# Nanobody recognition of a nucleotidyltransferase

The target is a nucleotidyltransferase from Bacteria candidate phyla.

Target sequence: MNNALESITDDFNKALNRLSEALELAPTRIHKDATIQRFEFCFELSWKTIKLFLNNQGIECKSPRDCFRRAADYGLIDNPARWFDFLDARNLIAHTYNIKTADKIYKKAAIFRKNAQKLLNELKEQ

Starting nanobody, numbered sequentially along the chain: EVQLVESGGGLVQPGGSLRLSCVGSGRTSDIFIMGWYRQAPGQEPEFLARISDNGRTNYADSVKGRFTISRDLAKSTVYLQMDYLKPEDTAVYYCNAFVPSEEPDAWGQGTQVTVSS

Predicted complex (target, then binder):
Amino acid sequence: MNNALESITDDFNKALNRLSEALELAPTRIHKDATIQRFEFCFELSWKTIKLFLNNQGIECKSPRDCFRRAADYGLIDNPARWFDFLDARNLIAHTYNIKTADKIYKKAAIFRKNAQKLLNELKEQ
Amino acid sequence: EVQLVESGGGLVQPGGSLRLSCVGSGRTSDIFIMGWYRQAPGQEPEFLARISDNGRTNYADSVKGRFTISRDLAKSTVYLQMDYLKPEDTAVYYCNAFVPSEEPDAWGQGTQVTVSS
Repeated sequence: MNNALESITDDFNKALNRLSEALELAPTRIHKDATIQRFEFCFELSWKTIKLFLNNQGIECKSPRDCFRRAADYGLIDNPARWFDFLDARNLIAHTYNIKTADKIYKKAAIFRKNAQKLLNELKEQ
Repeated sequence: EVQLVESGGGLVQPGGSLRLSCVGSGRTSDIFIMGWYRQAPGQEPEFLARISDNGRTNYADSVKGRFTISRDLAKSTVYLQMDYLKPEDTAVYYCNAFVPSEEPDAWGQGTQVTVSS
């Protein structure tokens, strides 16, 4: 693992810890908003870390969707469809943010945390 | 550590406008999201607007079309333009920032906005 990949993987690990901590708080409106912010950040780091890892293997991907597809082909994740659902959740935030959509995304964040931890563990084993 | 200072609050008549500013200082380069909340006496804090580091904005339905969040990237400053103000907009307005590398989230001290005839 080179310095750039090691650095972004470490950032991803720290961001995932922050997301986990937010998910453990009582689900007040403020705490749900904090969780969603951490989900957004972790989501961006997840596909950018994948991108850098695959690039080091000679594989180029240019979008989150392309990166998740290629990550599945490589064996970093086992179900790209689940990661496409996370992408949809991130994009929903960009267009609409109200109590109903925030609650939906808060629930997705819990599922994402488990899948992101698995991805992080796989990246570290490479 | 990031510190936030709000300004621009005050007394305004219904239908009027105010522009709030939130100036960040300290290690501001890693701020991922800045936003605004408000709290009226006896109420829970209400989300109003946020802006992320890539310029994406979100608004609460209650203020969409009347409030506009914007950011001066060079100065780590976020603004809330509030138009067509109503008495129910009376509250203390808080700025906050999510910095992934820091805990807890940064919050300002608040600025009072009073909309009254």

All structures and changes in binding described here come from computation, not from experiment.

## CDR3 and CDR1 against the helix bearing Arg38

The first candidate, F98L, scores far below the starting design. In the binder's CDR3, Phe98 rests against the target's Gln37, Arg38 and Phe41, whereas with leucine the calculation finds no reliable placement for the nanobody. Leucine is also hydrophobic, so the result suggests that the site needs the size or flat face of an aromatic ring.

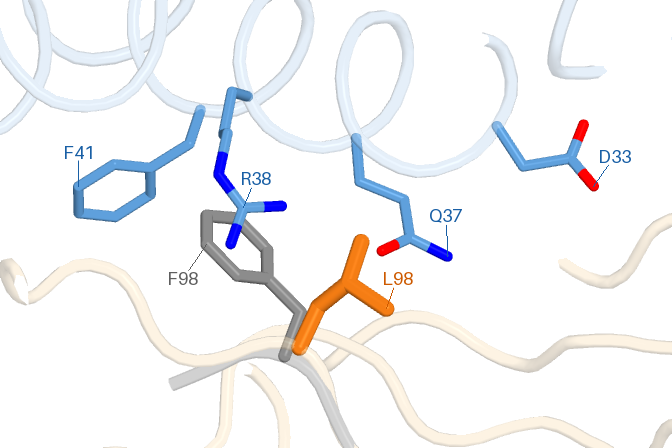
F98L, laid onto the earlier pose near target Gln37, Arg38 and Phe41, with the old side chain gray, the new one orange and target residues blue. Throughout, dashed lines are the polar contacts of just the one model drawn; only those that persist from model to model count as bonds in the text.

D105H also brings a large predicted loss. The binder's Asp105, in CDR3, forms a salt bridge with target Arg38. Histidine is bulkier and mostly uncharged, and the binding mode becomes uncertain, leaving open whether charge or shape is responsible.

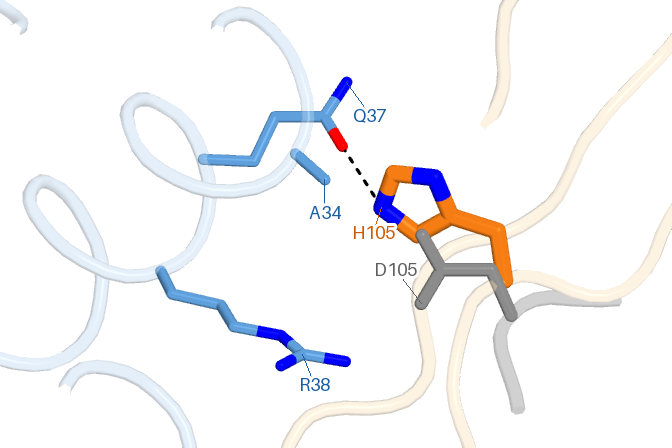
D105H beside target Ala34, Gln37 and Arg38.

The calculation strongly disfavors F32M+F98Q. The binder's Phe32, in CDR1, lies against target Glu40 and Phe41, so this pair removes both phenylalanines that meet Phe41. No dependable pose remains. The change at 98 could be enough, given the leucine result, but the two effects cannot be separated.

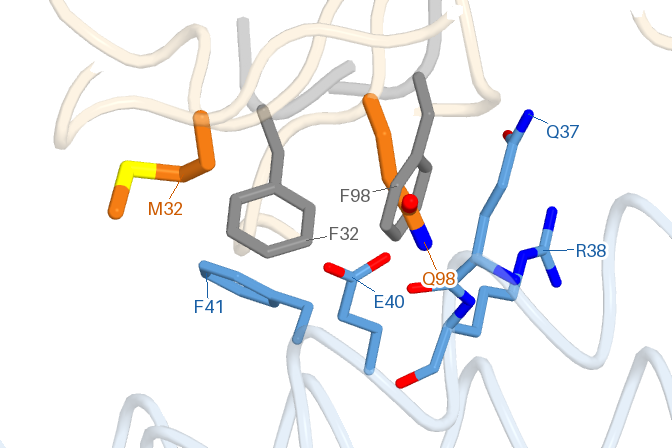
F32M+F98Q with target Gln37, Arg38, Glu40 and Phe41.

## CDR2 and its neighboring loops

With N58I, predicted affinity is higher than that of the starting design. In CDR2, the binder's Asn58 touches target Ile93 and Tyr97 and hydrogen-bonds to the Ile93 backbone. Isoleucine gives up the bond but keeps both neighbors, whose nonpolar surfaces probably suit it better.

Other contacts shift as well. The binder's Phe47 and Arg50 reach target Asp33 and Gln37 respectively, and its Asp61 hydrogen-bonds to target Thr96. The binder loses the contacts of Phe32 with target Glu40 and Arg56 with target Ala94, along with the hydrogen bond from its Tyr37 to target Asp33. This candidate becomes the best design so far.

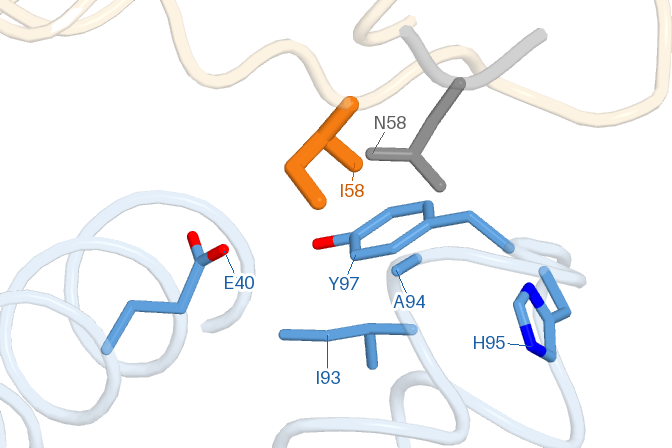
N58I among target Glu40, Ile93, Ala94, His95 and Tyr97.

Adding I33N+P104E yields a predicted gain. The binder's Ile33, in CDR1, simply leans on target Gln37, while asparagine keeps that contact and adds a hydrogen bond, as one amide can with another. Position 104 in CDR3 makes no lasting contact as either proline or glutamate. The new bond is a plausible cause, although an effect of Glu104 on the loop cannot be excluded. Both substitutions are carried forward.

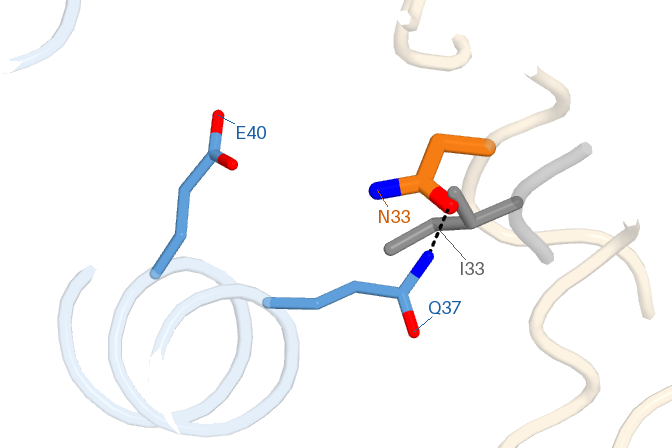
I33N near target Gln37 and Glu40.

V99P scores far below the best design so far. The binder's Val99, in CDR3, has no persistent partner on the target, and proline only grazes target Arg18. Meanwhile, the hydrogen bond between binder Asn33 and target Gln37 disappears. Proline restricts the backbone and lacks an amide hydrogen, so it may distort the loop right beside Phe98.

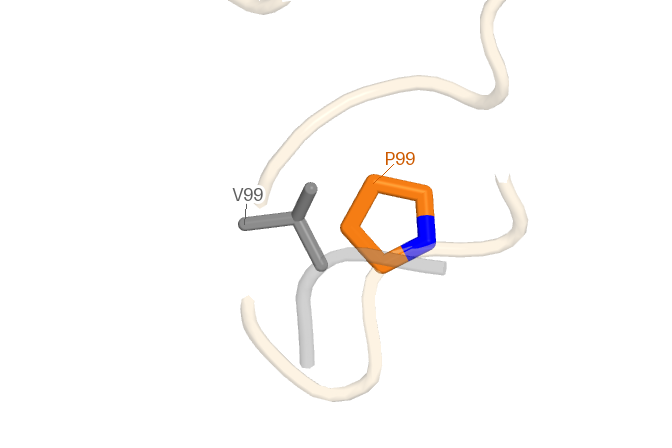
V99P, with no target residue close enough to be drawn.

Predicted affinity is much lower for R50N+I58V, which alters two CDR2 positions. The binder's Arg50 lies along target Gln37 and forms a salt bridge with Glu40, which the shorter, neutral asparagine cannot reproduce. Valine at 58 offers less surface to target Ile93 and Tyr97. The nanobody can no longer be placed with confidence, and either substitution could contribute.

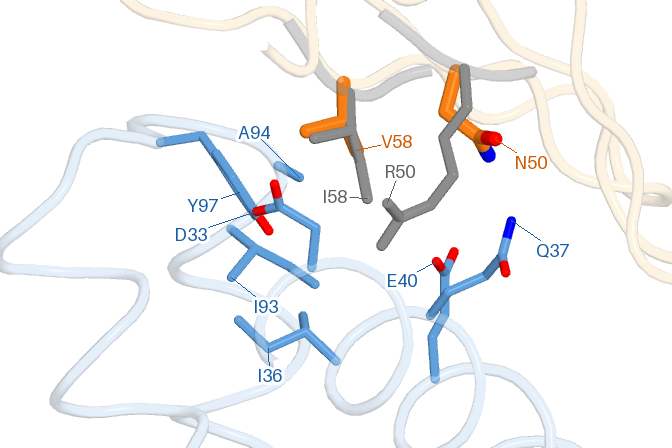
R50N+I58V, laid onto the earlier pose near target Gln37, Glu40, Ile93 and Tyr97.

## Charged side chains around Arg18, Arg38 and Glu40

E103D leaves predicted affinity essentially unchanged. In the best design so far, Glu103 of the binder's CDR3 only brushes target Arg18. Aspartate keeps the charge on a shorter side chain, and a backbone hydrogen bond to Arg18 appears. That bond brings no evident benefit, and the substitution is not retained.

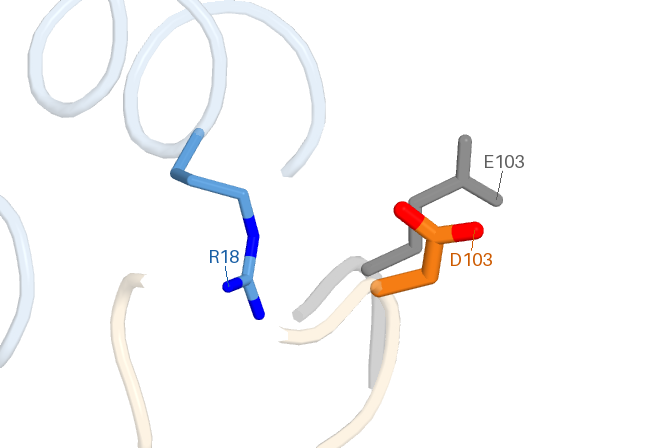
E103D beside target Arg18.

R56Y+E103V is disfavored by the calculation. The binder's Arg56, in CDR2, forms a salt bridge with target Glu40, although it also sits against the like-charged Arg90. Tyrosine hydrogen-bonds to target Arg90 and touches both it and Ala94, but gives up the bridge. Valine at 103 merely skims target Arg18, Glu21 and Arg38, and binder Asn33 loses its packing against target Gln37. The bridge may be worth more than relief from repulsion, though the accompanying substitution prevents a firm conclusion.

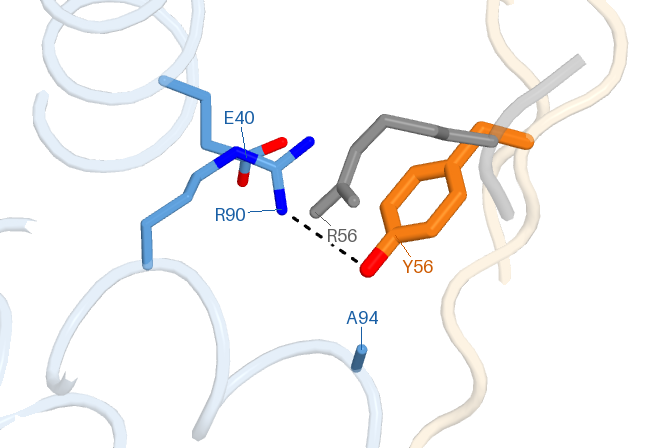
R56Y with target Glu40, Arg90 and Ala94.

For I58K, the result is a predicted loss. Lysine at this CDR2 position forms a salt bridge with target Glu40, hydrogen-bonds to the Ile93 backbone and still touches Tyr97, but it lacks isoleucine's packing against Ile93. Elsewhere, binder Glu44 meets target Arg29, and binder Arg56 no longer rests on target Arg90. Both asparagine and lysine bond to the Ile93 backbone and both score below isoleucine, suggesting that nonpolar fit matters more here. Target Glu40 is also already paired with the binder's Arg50 and Arg56.

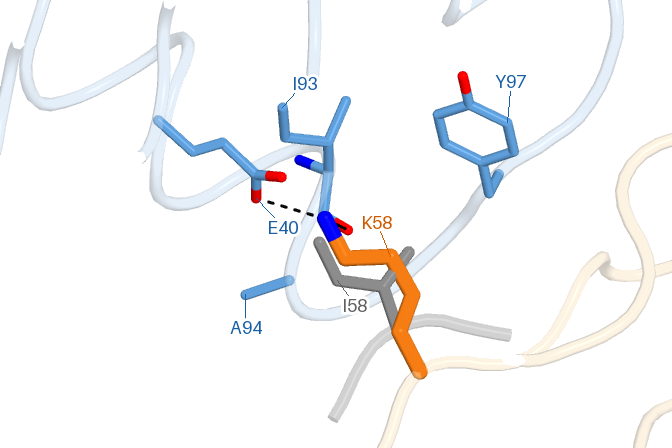
I58K among target Glu40, Ile93, Ala94 and Tyr97.

D105M scores about level with the best design so far. The salt bridge from this CDR3 position to target Arg38 is lost, and methionine makes only glancing contact with target Ile30, Ala34 and Gln37. New hydrogen bonds join binder Tyr37 to target Asp33, and the backbones of binder Pro100 and Ser101 to target Arg38 and Arg18 respectively. Packing is lost between binder Asn33 and target Gln37, binder Asp61 and target Asn98, and binder Phe98 and target Phe41.

These changes appear to offset one another. The salt bridge is therefore replaceable in this setting, and charge alone may not explain the earlier histidine result. Asp105 stays.

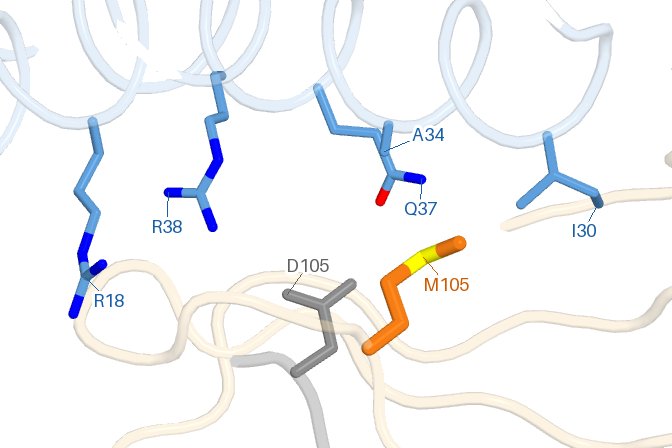
D105M near target Arg18, Ile30, Ala34, Gln37 and Arg38.

The calculation is indifferent to E102L. Whether glutamate or leucine, this residue of the binder's CDR3 has only marginal contact with target Arg18. Its side chain probably faces mostly solvent, where neither charge nor nonpolar surface adds much to binding. Glu102 is kept.

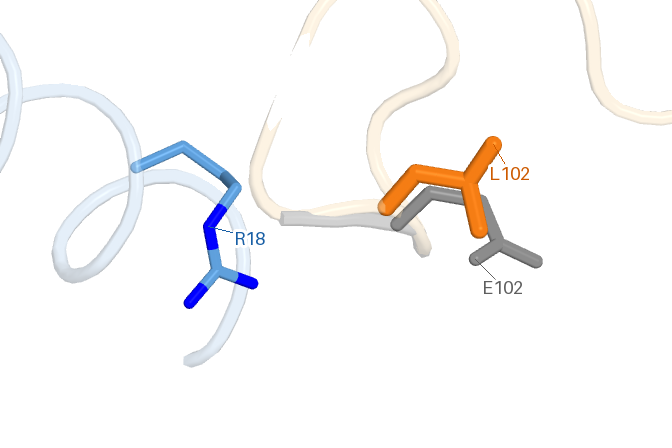
E102L beside target Arg18.

R50A+E103T carries a large predicted loss. Alanine at 50 in CDR2 is too short to keep arginine's contact with target Gln37, and it cannot form the salt bridge with Glu40. Threonine at 103 in CDR3 lies only loosely near target Arg18, Glu21 and Arg38. The binder's Asn33 also loses its hydrogen bond and packing with target Gln37, and its Arg56 stops resting on target Arg90. Both candidates lacking Arg50 score very poorly, which points to that residue, although neither changes it alone.

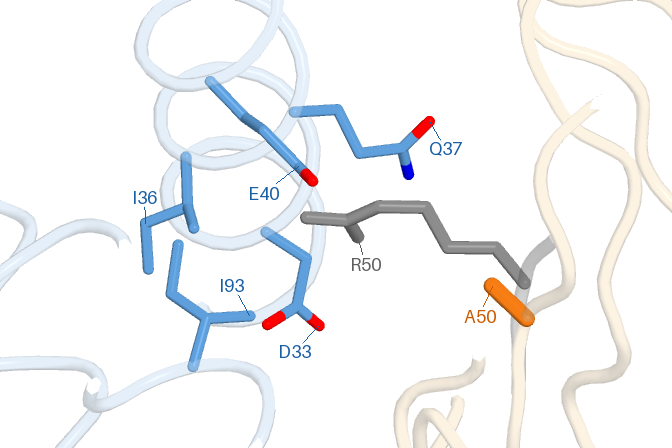
R50A near target Asp33, Ile36, Gln37, Glu40 and Ile93.

## CDR3 between Phe41 and the helix bearing Arg18

P100L is favored by the calculation. The binder's Pro100, in CDR3, touches only target Phe41. Leucine keeps that contact and extends to Asp11, Lys14 and Ala15 on another target helix. Its branched side chain probably covers nonpolar surface that proline cannot reach, including the alanine and the hydrocarbon stem of the lysine. Removing proline may also let the loop settle differently. This candidate is now the best design so far.

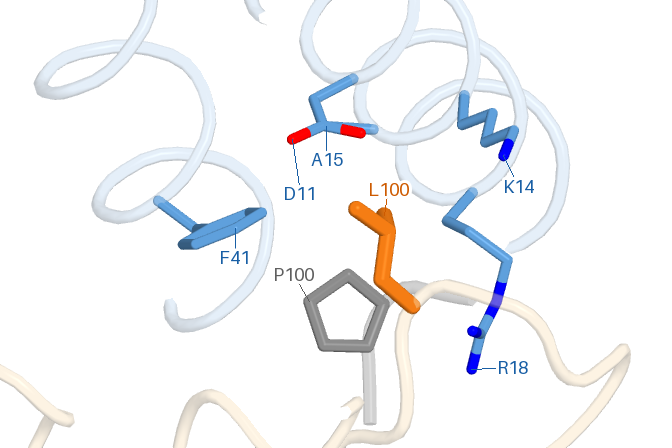
P100L among target Asp11, Lys14, Ala15, Arg18 and Phe41.

Predicted affinity falls sharply with F98R. The binder's Phe98 now contacts target Arg18 as well as Gln37, Arg38 and Phe41. Arginine would put a positive charge beside two others, and no trustworthy pose emerges. Since neutral leucine also scores very poorly here, loss of the aromatic ring is the likelier common cause, with repulsion a possible added cost.

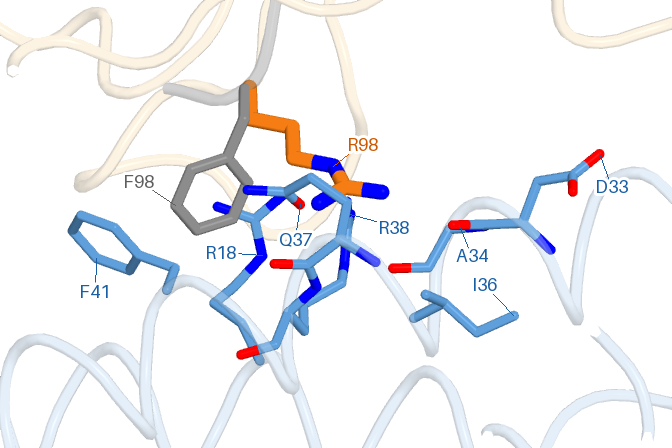
F98R, laid onto the earlier pose near target Arg18, Gln37, Arg38 and Phe41.

F32W+L100Q scores below the best design so far. In CDR1, the larger tryptophan keeps phenylalanine's contact with target Phe41 and also reaches Glu40. In CDR3, glutamine touches Phe41 but gives up leucine's contacts with target Asp11, Lys14 and Ala15.

Target Arg18 loses its hydrogen bonds to the backbones of binder Val99 and Glu102, as well as its salt bridge with binder Asp105. The binder's Glu103 also comes up against the like-charged target Glu21. This pattern suggests that Leu100 helps seat CDR3, but the tryptophan may share responsibility.

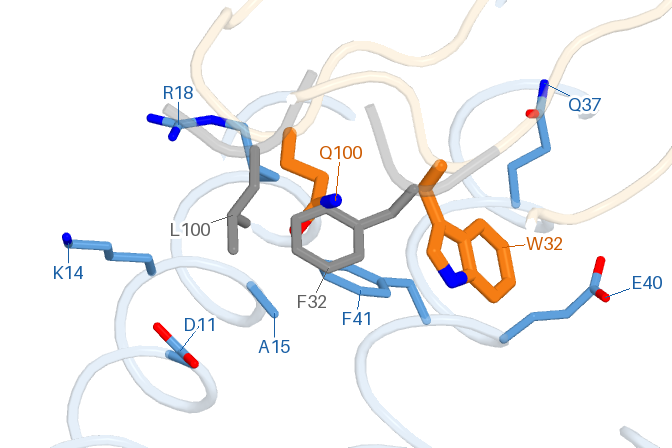
F32W+L100Q with target Asp11, Lys14, Ala15, Arg18, Glu40 and Phe41.

D105E is strongly disfavored by the calculation. The binder's Asp105 now forms salt bridges with both Arg18 and Arg38 of the target. Glutamate has the same charge and one more methylene group, yet it only brushes those arginines, Ala34 and Gln37. Target Arg18 also loses contact with binder Phe98 and the Val99 backbone, and binder Phe47 parts from target Asp33.

Keeping the charge is evidently not enough, and the longer side chain may unsettle the arrangement around Arg18. The contacts do not fully explain why methionine is tolerated in an earlier design while histidine and glutamate score so poorly.

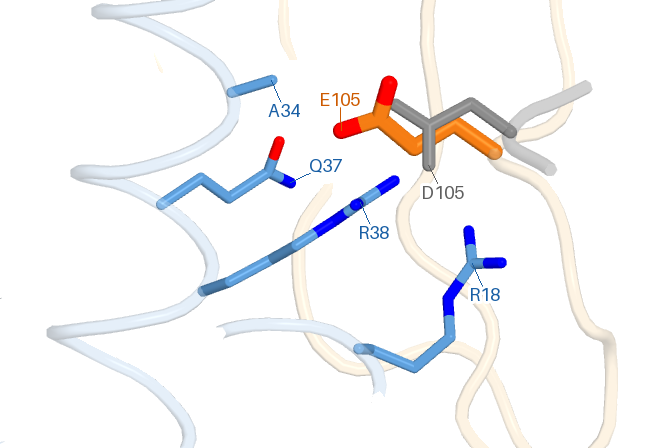
D105E near target Arg18, Ala34, Gln37 and Arg38.

## The whole interface

The best design overall carries I33N+N58I+L100 side by side with Glu104, that is, the substitutions I33N+N58I+P100L+P104E. Its predicted affinity is far higher than that of the starting nanobody, and its interface is modelled with confidence.

Final sequence: EVQLVESGGGLVQPGGSLRLSCVGSGRTSDIFNMGWYRQAPGQEPEFLARISDNGRTIYADSVKGRFTISRDLAKSTVYLQMDYLKPEDTAVYYCNAFVLSEEEDAWGQGTQVTVSS

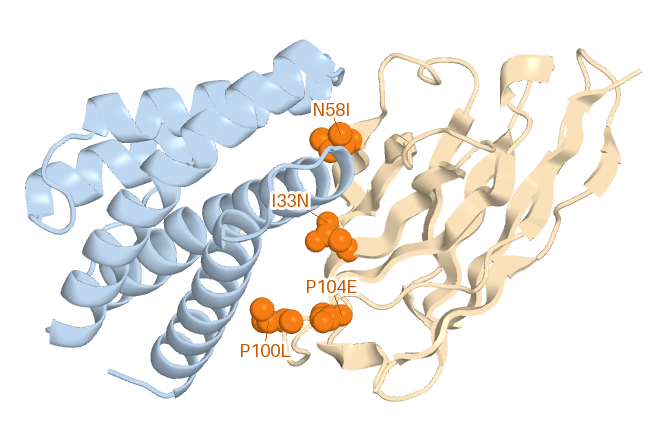
The final complex, with the target pale blue, the binder pale orange and side chains that differ from the start as orange spheres.

The predictions favor a binder centered on the target helix bearing Gln37, Arg38, Glu40 and Phe41. They prefer phenylalanine at binder position 98, with nonpolar side chains on two flanks: Leu100 between target Phe41 and Ala15, and Ile58 against target Ile93 and Tyr97. Among polar contacts, they favor aspartate at 105 for target Arg18 and Arg38. On evidence from paired substitutions only, they also support arginines at 50 and 56 for target Glu40, and asparagine at 33 for target Gln37.

Framework residues complete the modelled interface, though none is varied here. The binder's Tyr37, Pro45, Phe47 and Trp107 together cover target Ile30, Asp33 and Tyr97, while its Asp61 and Lys64 hydrogen-bond to the target loop region from His95 to Asn98.

The predictions argue against losing the ring at binder position 98, placing proline at 99, lysine at 58, or histidine or glutamate at 105, and probably against shortening Arg50. Single substitutions at 102 and 103 make little difference. What they favor is close nonpolar fit, supported by charged side chains of suitable length, rather than simply more polar bonds.